Substitutions in a minibinder against a GFA family protein

The target is a GFA family protein from a Betaproteobacteria bacterium.

Target sequence: MDSYEGGCHCGAIRFRIESDLASATQCNCSICTKKGVINHRVAPERLHILQGREALALYQFGTLTAKHWYCGHCGIHVFSNPRRAPDQYAVNLRCLNDFHRILPGIAVRQFDGQHWEEAVAAEAAGRTMNR

Starting binder sequence: GHYPPVEEMSRQEMEALFEELAFDVGELIDDMLVESDPAEVAEMMAEAEELLAVMRELAPRLGPEPMALYERQVRLIERQRRRHQ

Backbone model:
């Protein structure tokens, strides 16, 4: 398990994650597309806010379940608590120091978040009806 | 075991399979880090090792970037094994 530091653009927010950083997801849903994020999930004890907790601002919409955290000064999205796993963090890997150096070692998947409910429903129906 | 011989695959098919396996292994590595049940970790490890065996056949045919990714995942799996001993 390695340690990776990151933050927003203006330097107000600094954080650290502990992870092997082996996988990430790029989702095509509206919010993820507009944020331009590549997400890596970590357990809450693996994310440490080193500086600037007071600069974190919250955005929520829809069911108000997912939490989107950004820097209130420069507007950079740093991490979220996803709707499907609200007890975890999805960290914006583009905010990590040395992002371009570490990216080639990460297996990144394009995820079809626009059709997520349809894909999950079809998979569940297949498992329950045919198996 | 359940994959066709690499000699029967087009380059596009090999690339697609490699990308799929690489993500599945990467996700297993990240999930093992937070899994507390040793029996589940052992199953994840065995699955990851099976997938890596297929990737070992594909990566040399696909170039330096797939090879480097495969090699990193091998190193991460070895770290996980030591972590659980």
């Amino acid at each position: 398990m390695d340690s990776y530091e990151g933050g927003c653009h203006c330097g107000a927010i600094r954080f650290r994650i502990e992870s092997d950083l082996a996988s990430a997801t790029q989702c095509n849903c509206s919010i993820c597309t507009k944020k331009g994020v590549i997400n890596h999930r970590v357990a809450p004890e693996r994310l440490h806010i080193l500086q600037g907790r007071e600069a974190l601002a919250l955005y929520q919409f829809g069911t108000l379940t997912a939490k989107h955290w950004y820097c209130g000064h420069c507007g950079i999205h740093v991490f979220s608590n996803p709707r499907r796993a609200p007890d975890q963090y999805a960290v914006n890997l583009r905010c990590l120091n040395d992002f371009h150096r570490i990216l080639p070692g990460i297996a990144v998947r394009q995820f079809d978040g626009q059709h997520w409910e349809e894909a999950v429903a079809a998979e569940a129906a297949g498992r329950t009806m045919n198996r | 075991g359940h994959y066709p011989p690499v000699e029967e695959m087009s380059r596009q098919e090999m690339e697609a399979l490699f990308e799929e396996l690489a993500f599945d292994v990467g996700e297993l590595i990240d999930d093992m880090l937070v899994e507390s049940d040793p029996a589940e970790v052992a199953e994840m490890m065995a699955e990851a090792e099976e997938l890596l065996a297929v990737m070992r056949e594909l990566a040399p045919r696909l170039g330096p970037e797939p090879m480097a990714l495969y090699e990193r995942q091998v190193r991460l799996i070895e770290r996980q094994r030591r972590r659980h001993q």

All structures and effects on binding described here come from computational prediction, not from laboratory measurement.

Step 1. The binder's R72, in helix 3, hydrogen-bonds to the backbone of target D20, L21 and G105 and rests against G105. Is R72S predicted to be worth making for tighter binding? Result: No, it probably binds much worse than the parent (the best design so far, here the starting one). The variant has no reliable docked position. Serine is likely too short to replace an arginine that links separate stretches of target backbone.

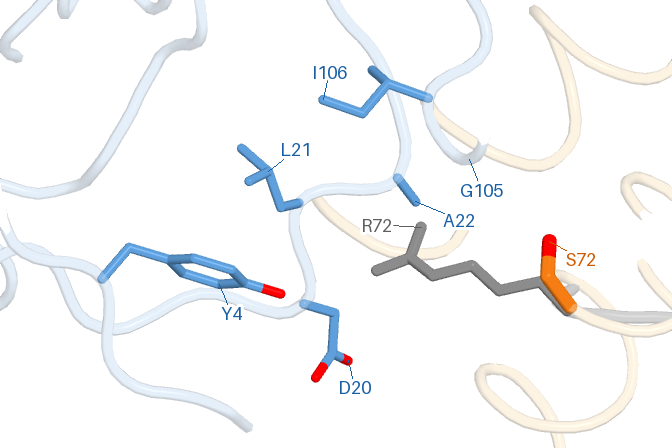
R72S overlaid on the parent's pose near target D20, L21 and G105, with the old side chain gray, the new one orange and target residues blue. Dashes in these pictures mark polar contacts in a single prediction; a bond that most other predictions lack is treated as absent in the text.

Step 2. The binder's L69, also in helix 3, lies against target G105. Does L69F give better predicted affinity than the parent has? Result: No, far poorer, and the model cannot place the binder with confidence. Glycine has no side chain, so this contact is with the target's main chain, where a rigid aromatic ring may fit less well than leucine.

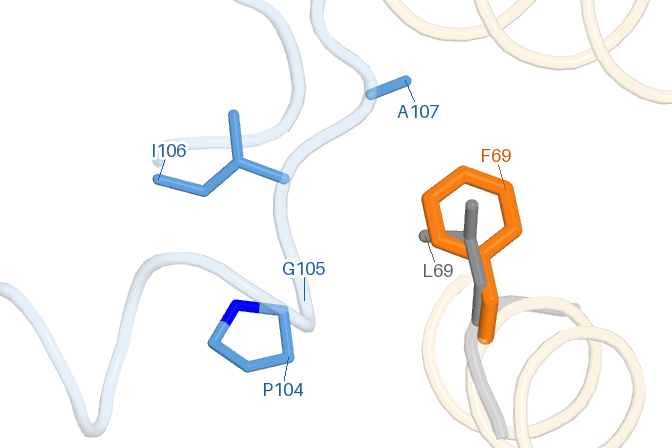
L69F overlaid on the parent's pose beside target P104, G105, I106 and A107.

Step 3. The binder's V54, in helix 2, has no lasting contact with the target. Does V54R make the binder stick better in the prediction? Result: No, it makes modelled binding worse, and the docking becomes uncertain. Interface contacts do not explain this, though a long, charged side chain might disturb the packing of the binder's own helices.

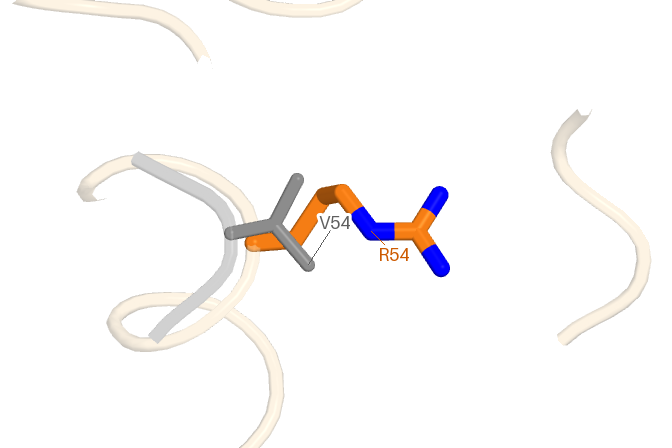
V54R, with no target residue close enough to be drawn.

Step 4. In helix 3, the binder's R79 forms salt bridges with target D2 and D20. Is R79N expected to enhance or reduce affinity? Result: It is expected to reduce it greatly. No dependable complex emerges. Asparagine is short and neutral, so the likely cause is the loss of a positive charge that reaches these acidic residues.

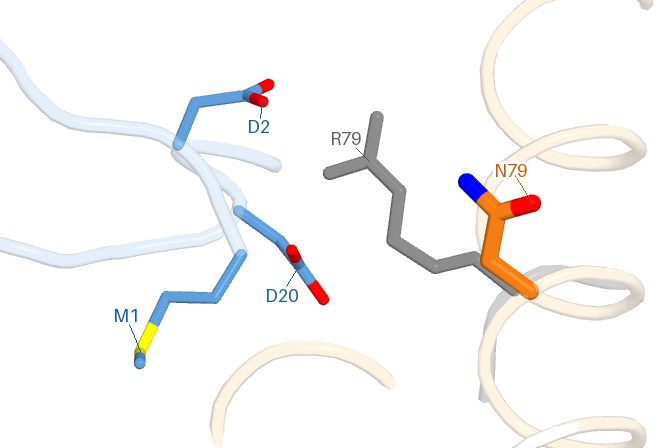
R79N overlaid on the parent's pose near target M1, D2 and D20.

Step 5. The binder's D30, in helix 1, hydrogen-bonds to the backbone of target A22 and S23 and to the S23 side chain, and it sits against A22. Does D30G lose or gain predicted affinity relative to the parent? Result: It loses a great deal, and the binding mode is left unresolved. Glycine removes the carboxylate that accepts those hydrogen bonds, and it may also loosen the helix.

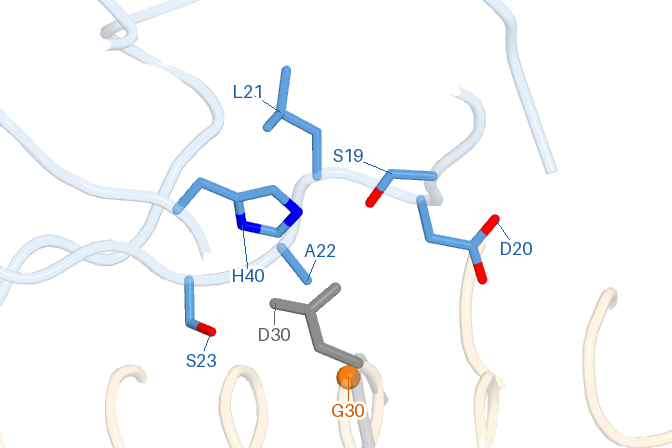
D30G overlaid on the parent's pose beside target D20, L21, A22 and S23.

Step 6. Further along helix 1, the binder's L33 touches target M1 and S19. Do the predictions make L33N worth synthesizing for tighter binding? Result: Yes, it likely binds better, and it becomes the parent. N33 keeps the contact with M1, gives up the one with S19 and adds a hydrogen bond to target D20. An amide can donate to a carboxylate where leucine cannot, which probably suits this polar patch.

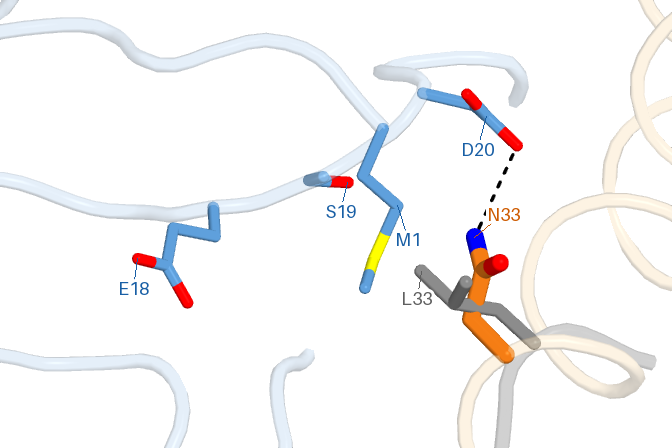
L33N with target M1, E18, S19 and D20.

Step 7. In the new parent, the binder's D30 still hydrogen-bonds to target A22 and S23, and it lies against A22 and H40. Does D30E improve on the parent's computed affinity? Result: No, computed affinity is poorer. E30 keeps its backbone bond and packing with A22 but loses S23 and H40, while the binder's E27 picks up a hydrogen bond to S23. The charge is unchanged, so the extra methylene probably puts the carboxylate out of register with the target loop.

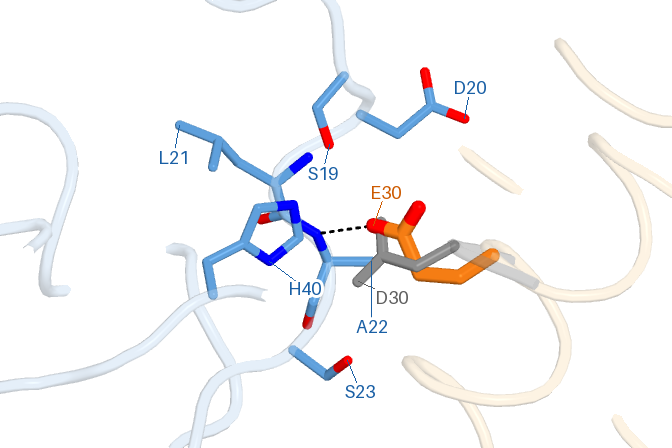
D30E with target A22, S23 and H40.

Step 8. The binder's E8 sits in a loop and makes no persistent contact with the target. Does the model have E8G sticking better? Result: Yes, it improves predicted binding, and the new parent carries both L33N and E8G. G8 has no steady contact either, so the interface offers no explanation. A change in loop flexibility or overall charge is possible, but this step cannot establish either.

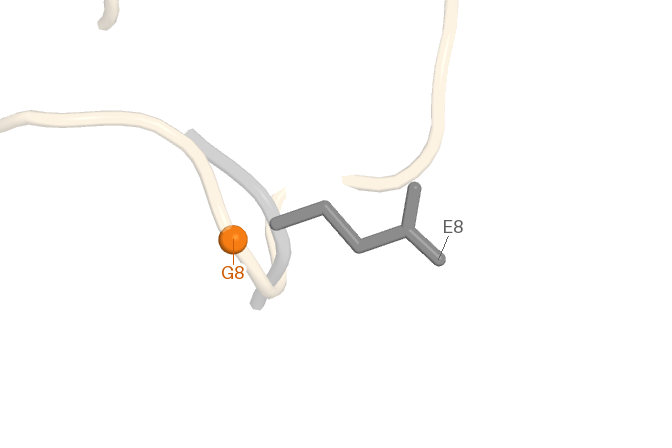
E8G, with the old binder overlaid on the new pose and no target residue near enough to be drawn.

Step 9. The binder's E43, in helix 2, does not consistently touch the target. Should E43P be expected to raise or lower affinity? Result: It is expected to lower it sharply. P43 likewise forms no stable contact. Proline lacks the backbone NH used in helical hydrogen bonding, so it may distort helix 2 and shift the binding helices indirectly.

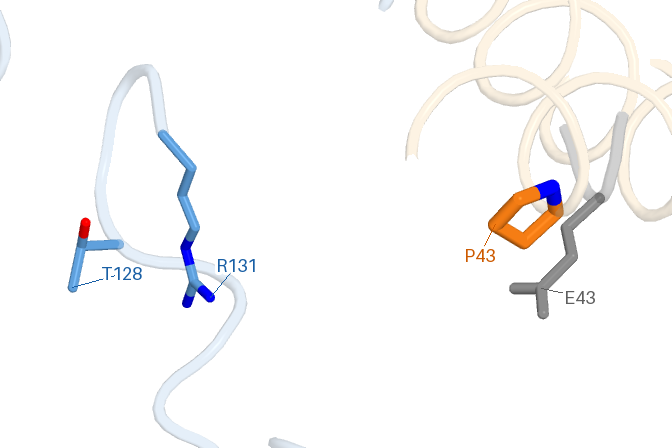
E43P with target T128 and R131.

Step 10. With E8G now in the parent, the binder's D30 remains against target A22 and hydrogen-bonded to A22 and S23. Does D30E gain or lose modelled affinity in this background? Result: It loses affinity in the model. E30 bonds to the backbone of target L21 and A22, still touches A22 and comes close to the like charge of D20. As in step 7, it lets go of S23, which the binder's E27 takes up. That shared feature suggests that aspartate's shorter reach matters for holding S23.

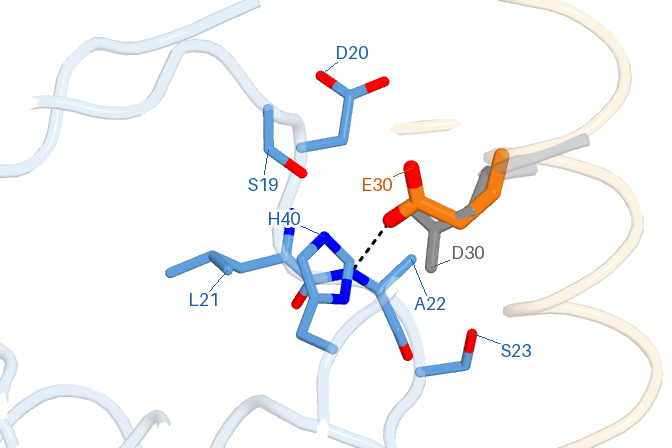
D30E with target D20, L21, A22 and S23.

Step 11. The binder's L69 still rests on target G105. Is L69N a promising variant to make, judged by predicted binding? Result: No, it probably binds far more weakly, and no trustworthy pose is found. Asparagine is close to leucine in size but polar. Together with L69F, this suggests that the site needs both leucine's shape and its nonpolar surface.

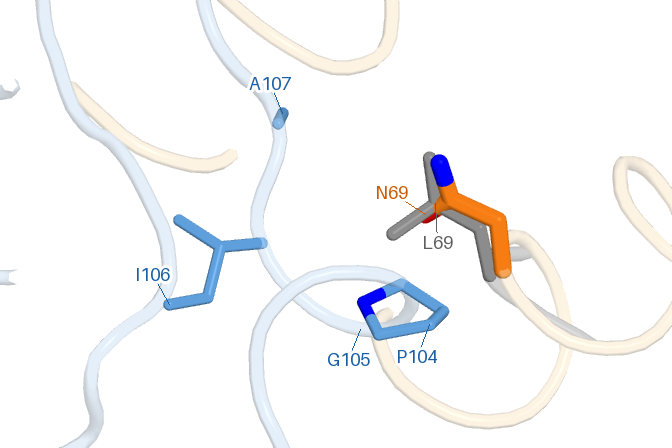
L69N overlaid on the parent's pose beside target P104, G105, I106 and A107.

Step 12. The binder's L76, in helix 3, packs against target D20. Is predicted affinity higher with L76F than in the parent? Result: No, it is much lower, and the binder's placement becomes unreliable. The binder's N33, R72, R79 and Q80 also converge on target D20, so a larger ring may crowd their hydrogen bonds and salt bridge.

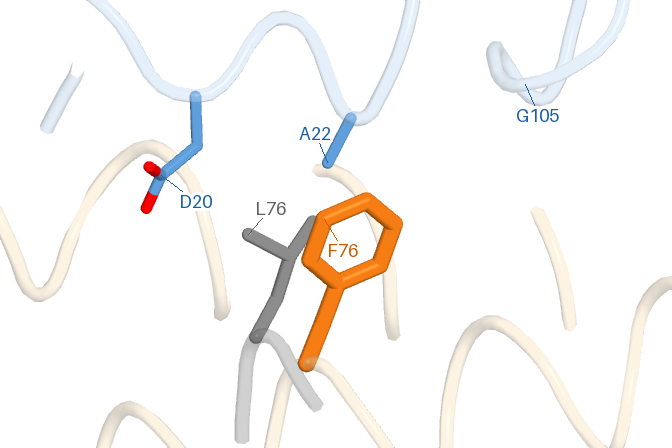
L76F with target D20, A22 and G105.

Step 13. The binder's M44, in helix 2, has no regular contact with the target. Does M44L strengthen modelled binding? Result: No, it makes modelled binding much worse. L44 makes no regular contact either, so contacts do not account for the size of the effect. Branched leucine may fit within the binder less well than flexible methionine.

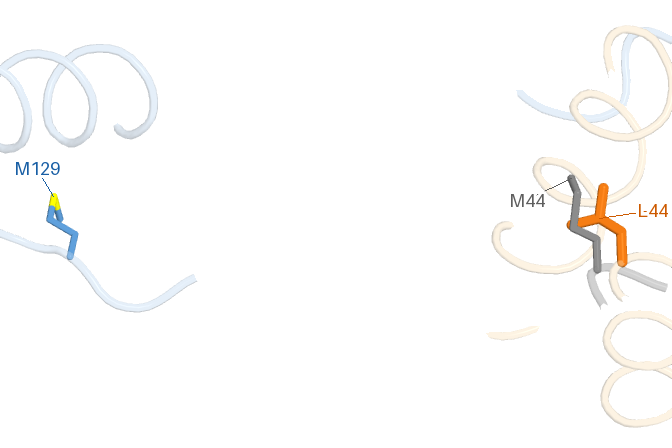
M44L with target M129.

Step 14. The binder's R79 continues to pair with target D2 and D20. Is R79W expected to be affinity-enhancing or affinity-reducing? Result: It is expected to be reducing. W79 keeps no steady hold on the target, and the salt bridges are gone. Neither small asparagine nor large tryptophan replaces arginine, which points to positive charge as the likely requirement.

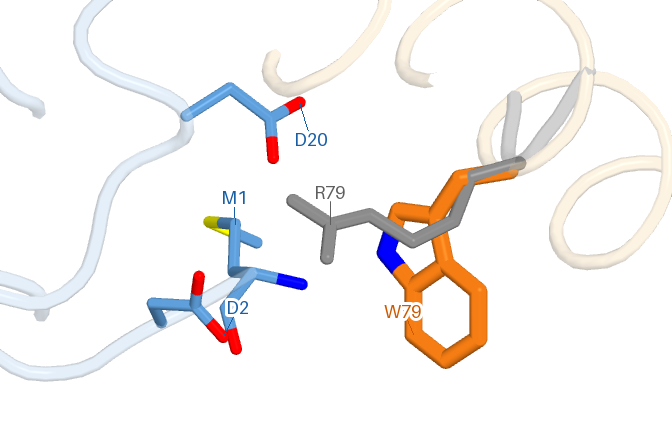
R79W with target M1, D2 and D20.

Step 15. The binder's V34, in helix 1, only grazes target A43. Is predicted affinity lost or gained with V34Y? Result: It is gained, by a large margin, and the variant becomes the parent. Y34 packs against target A43 and R46 and hydrogen-bonds to the A43 backbone. Tyrosine probably spans a gap that valine cannot, offering a ring for packing and a hydroxyl for bonding. Elsewhere, the binder's D30 gains a bond to the target L21 backbone and sits near the like charge of D20, while the binder's R83 loses its salt bridge to D20. The predicted gain comes despite that charge proximity and the lost bridge.

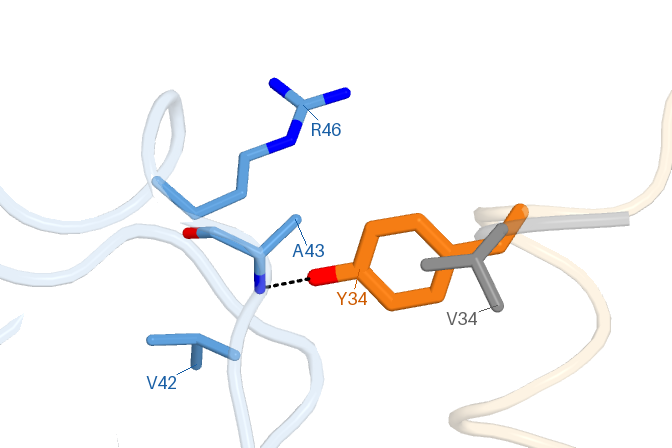
V34Y with target V42, A43 and R46.

Step 16. The binder's I29, in helix 1, lies against target D20 and A22. Would the predictions justify making I29R for tighter binding? Result: No, it probably binds much worse, and the model settles on no convincing arrangement. Although target D20 is acidic, the binder's R72 and R79 already engage it. Another arginine may crowd and repel them while sacrificing isoleucine's compact packing.

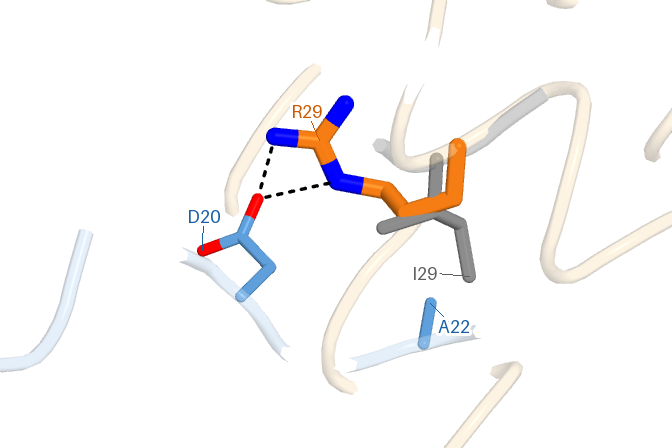
I29R with target D20 and A22.

Step 17. The binder's own A22, in helix 1, just brushes target A107. Does A22S give better computed affinity than the parent has? Result: No, computed affinity is about equal, and the parent is kept. The binder's S22 touches A107 just as lightly, so the added hydroxyl seems to find nothing useful to do.

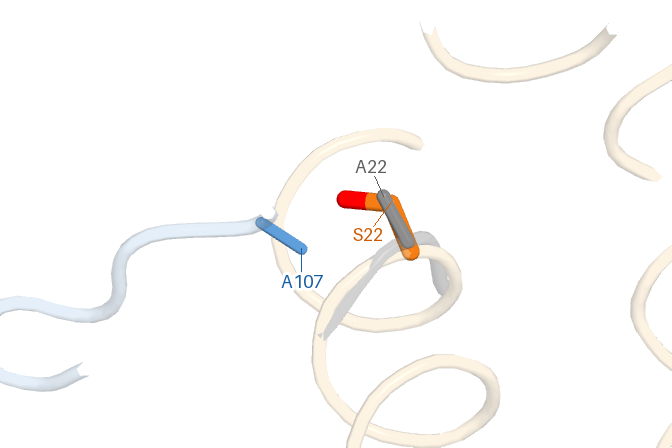
A22S in the binder, with target A107.

The best design is the one from step 15, carrying E8G, L33N and V34Y. It is predicted to bind far better than the starting design, and its interface is modelled with confidence.

Final binder sequence: GHYPPVEGMSRQEMEALFEELAFDVGELIDDMNYESDPAEVAEMMAEAEELLAVMRELAPRLGPEPMALYERQVRLIERQRRRHQ

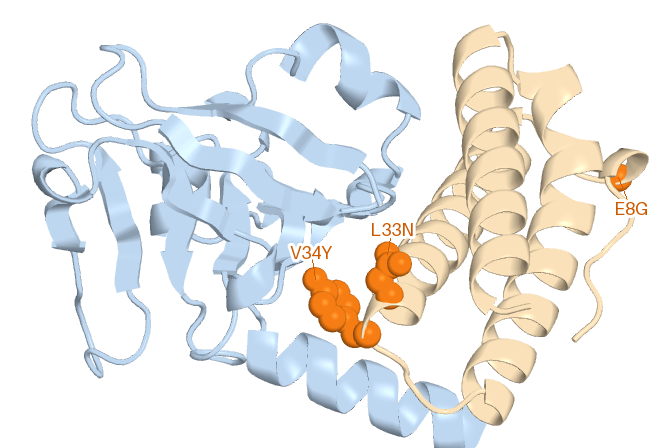
The whole final complex, with the target pale blue, the binder pale orange and the side chains that differ from the start shown as orange spheres.

The predictions favor a binder whose helices 1 and 3 close around the target's D20 to S23 segment. In helix 1, they favor aspartate at position 30 for hydrogen bonds to that segment, compact nonpolar isoleucine at 29, and asparagine at 33 to donate to target D20. Tyrosine at 34 extends the interface to target A43 and R46 and brings the largest predicted gain.

In helix 3, they favor arginine at 72 to reach the backbone of target D20, L21 and G105, and arginine at 79 to pair with target D2 and D20. Leucine suits both position 69, against target G105 and I106, and position 76, against D20. The binder's F23 packs on target S23, A107 and R109, and its Q80 hydrogen-bonds to D20, but neither is varied here.

The predictions argue against replacing either arginine with the neutral residues tried, removing or lengthening the side chain at 30, placing phenylalanine at 69 or 76, and putting asparagine at 69 or arginine at 29. Helix 2 also calls for care, since E43P, M44L and V54R all weaken predicted binding at positions with no steady target contact. Glycine is favored at loop position 8, for reasons the contacts do not reveal.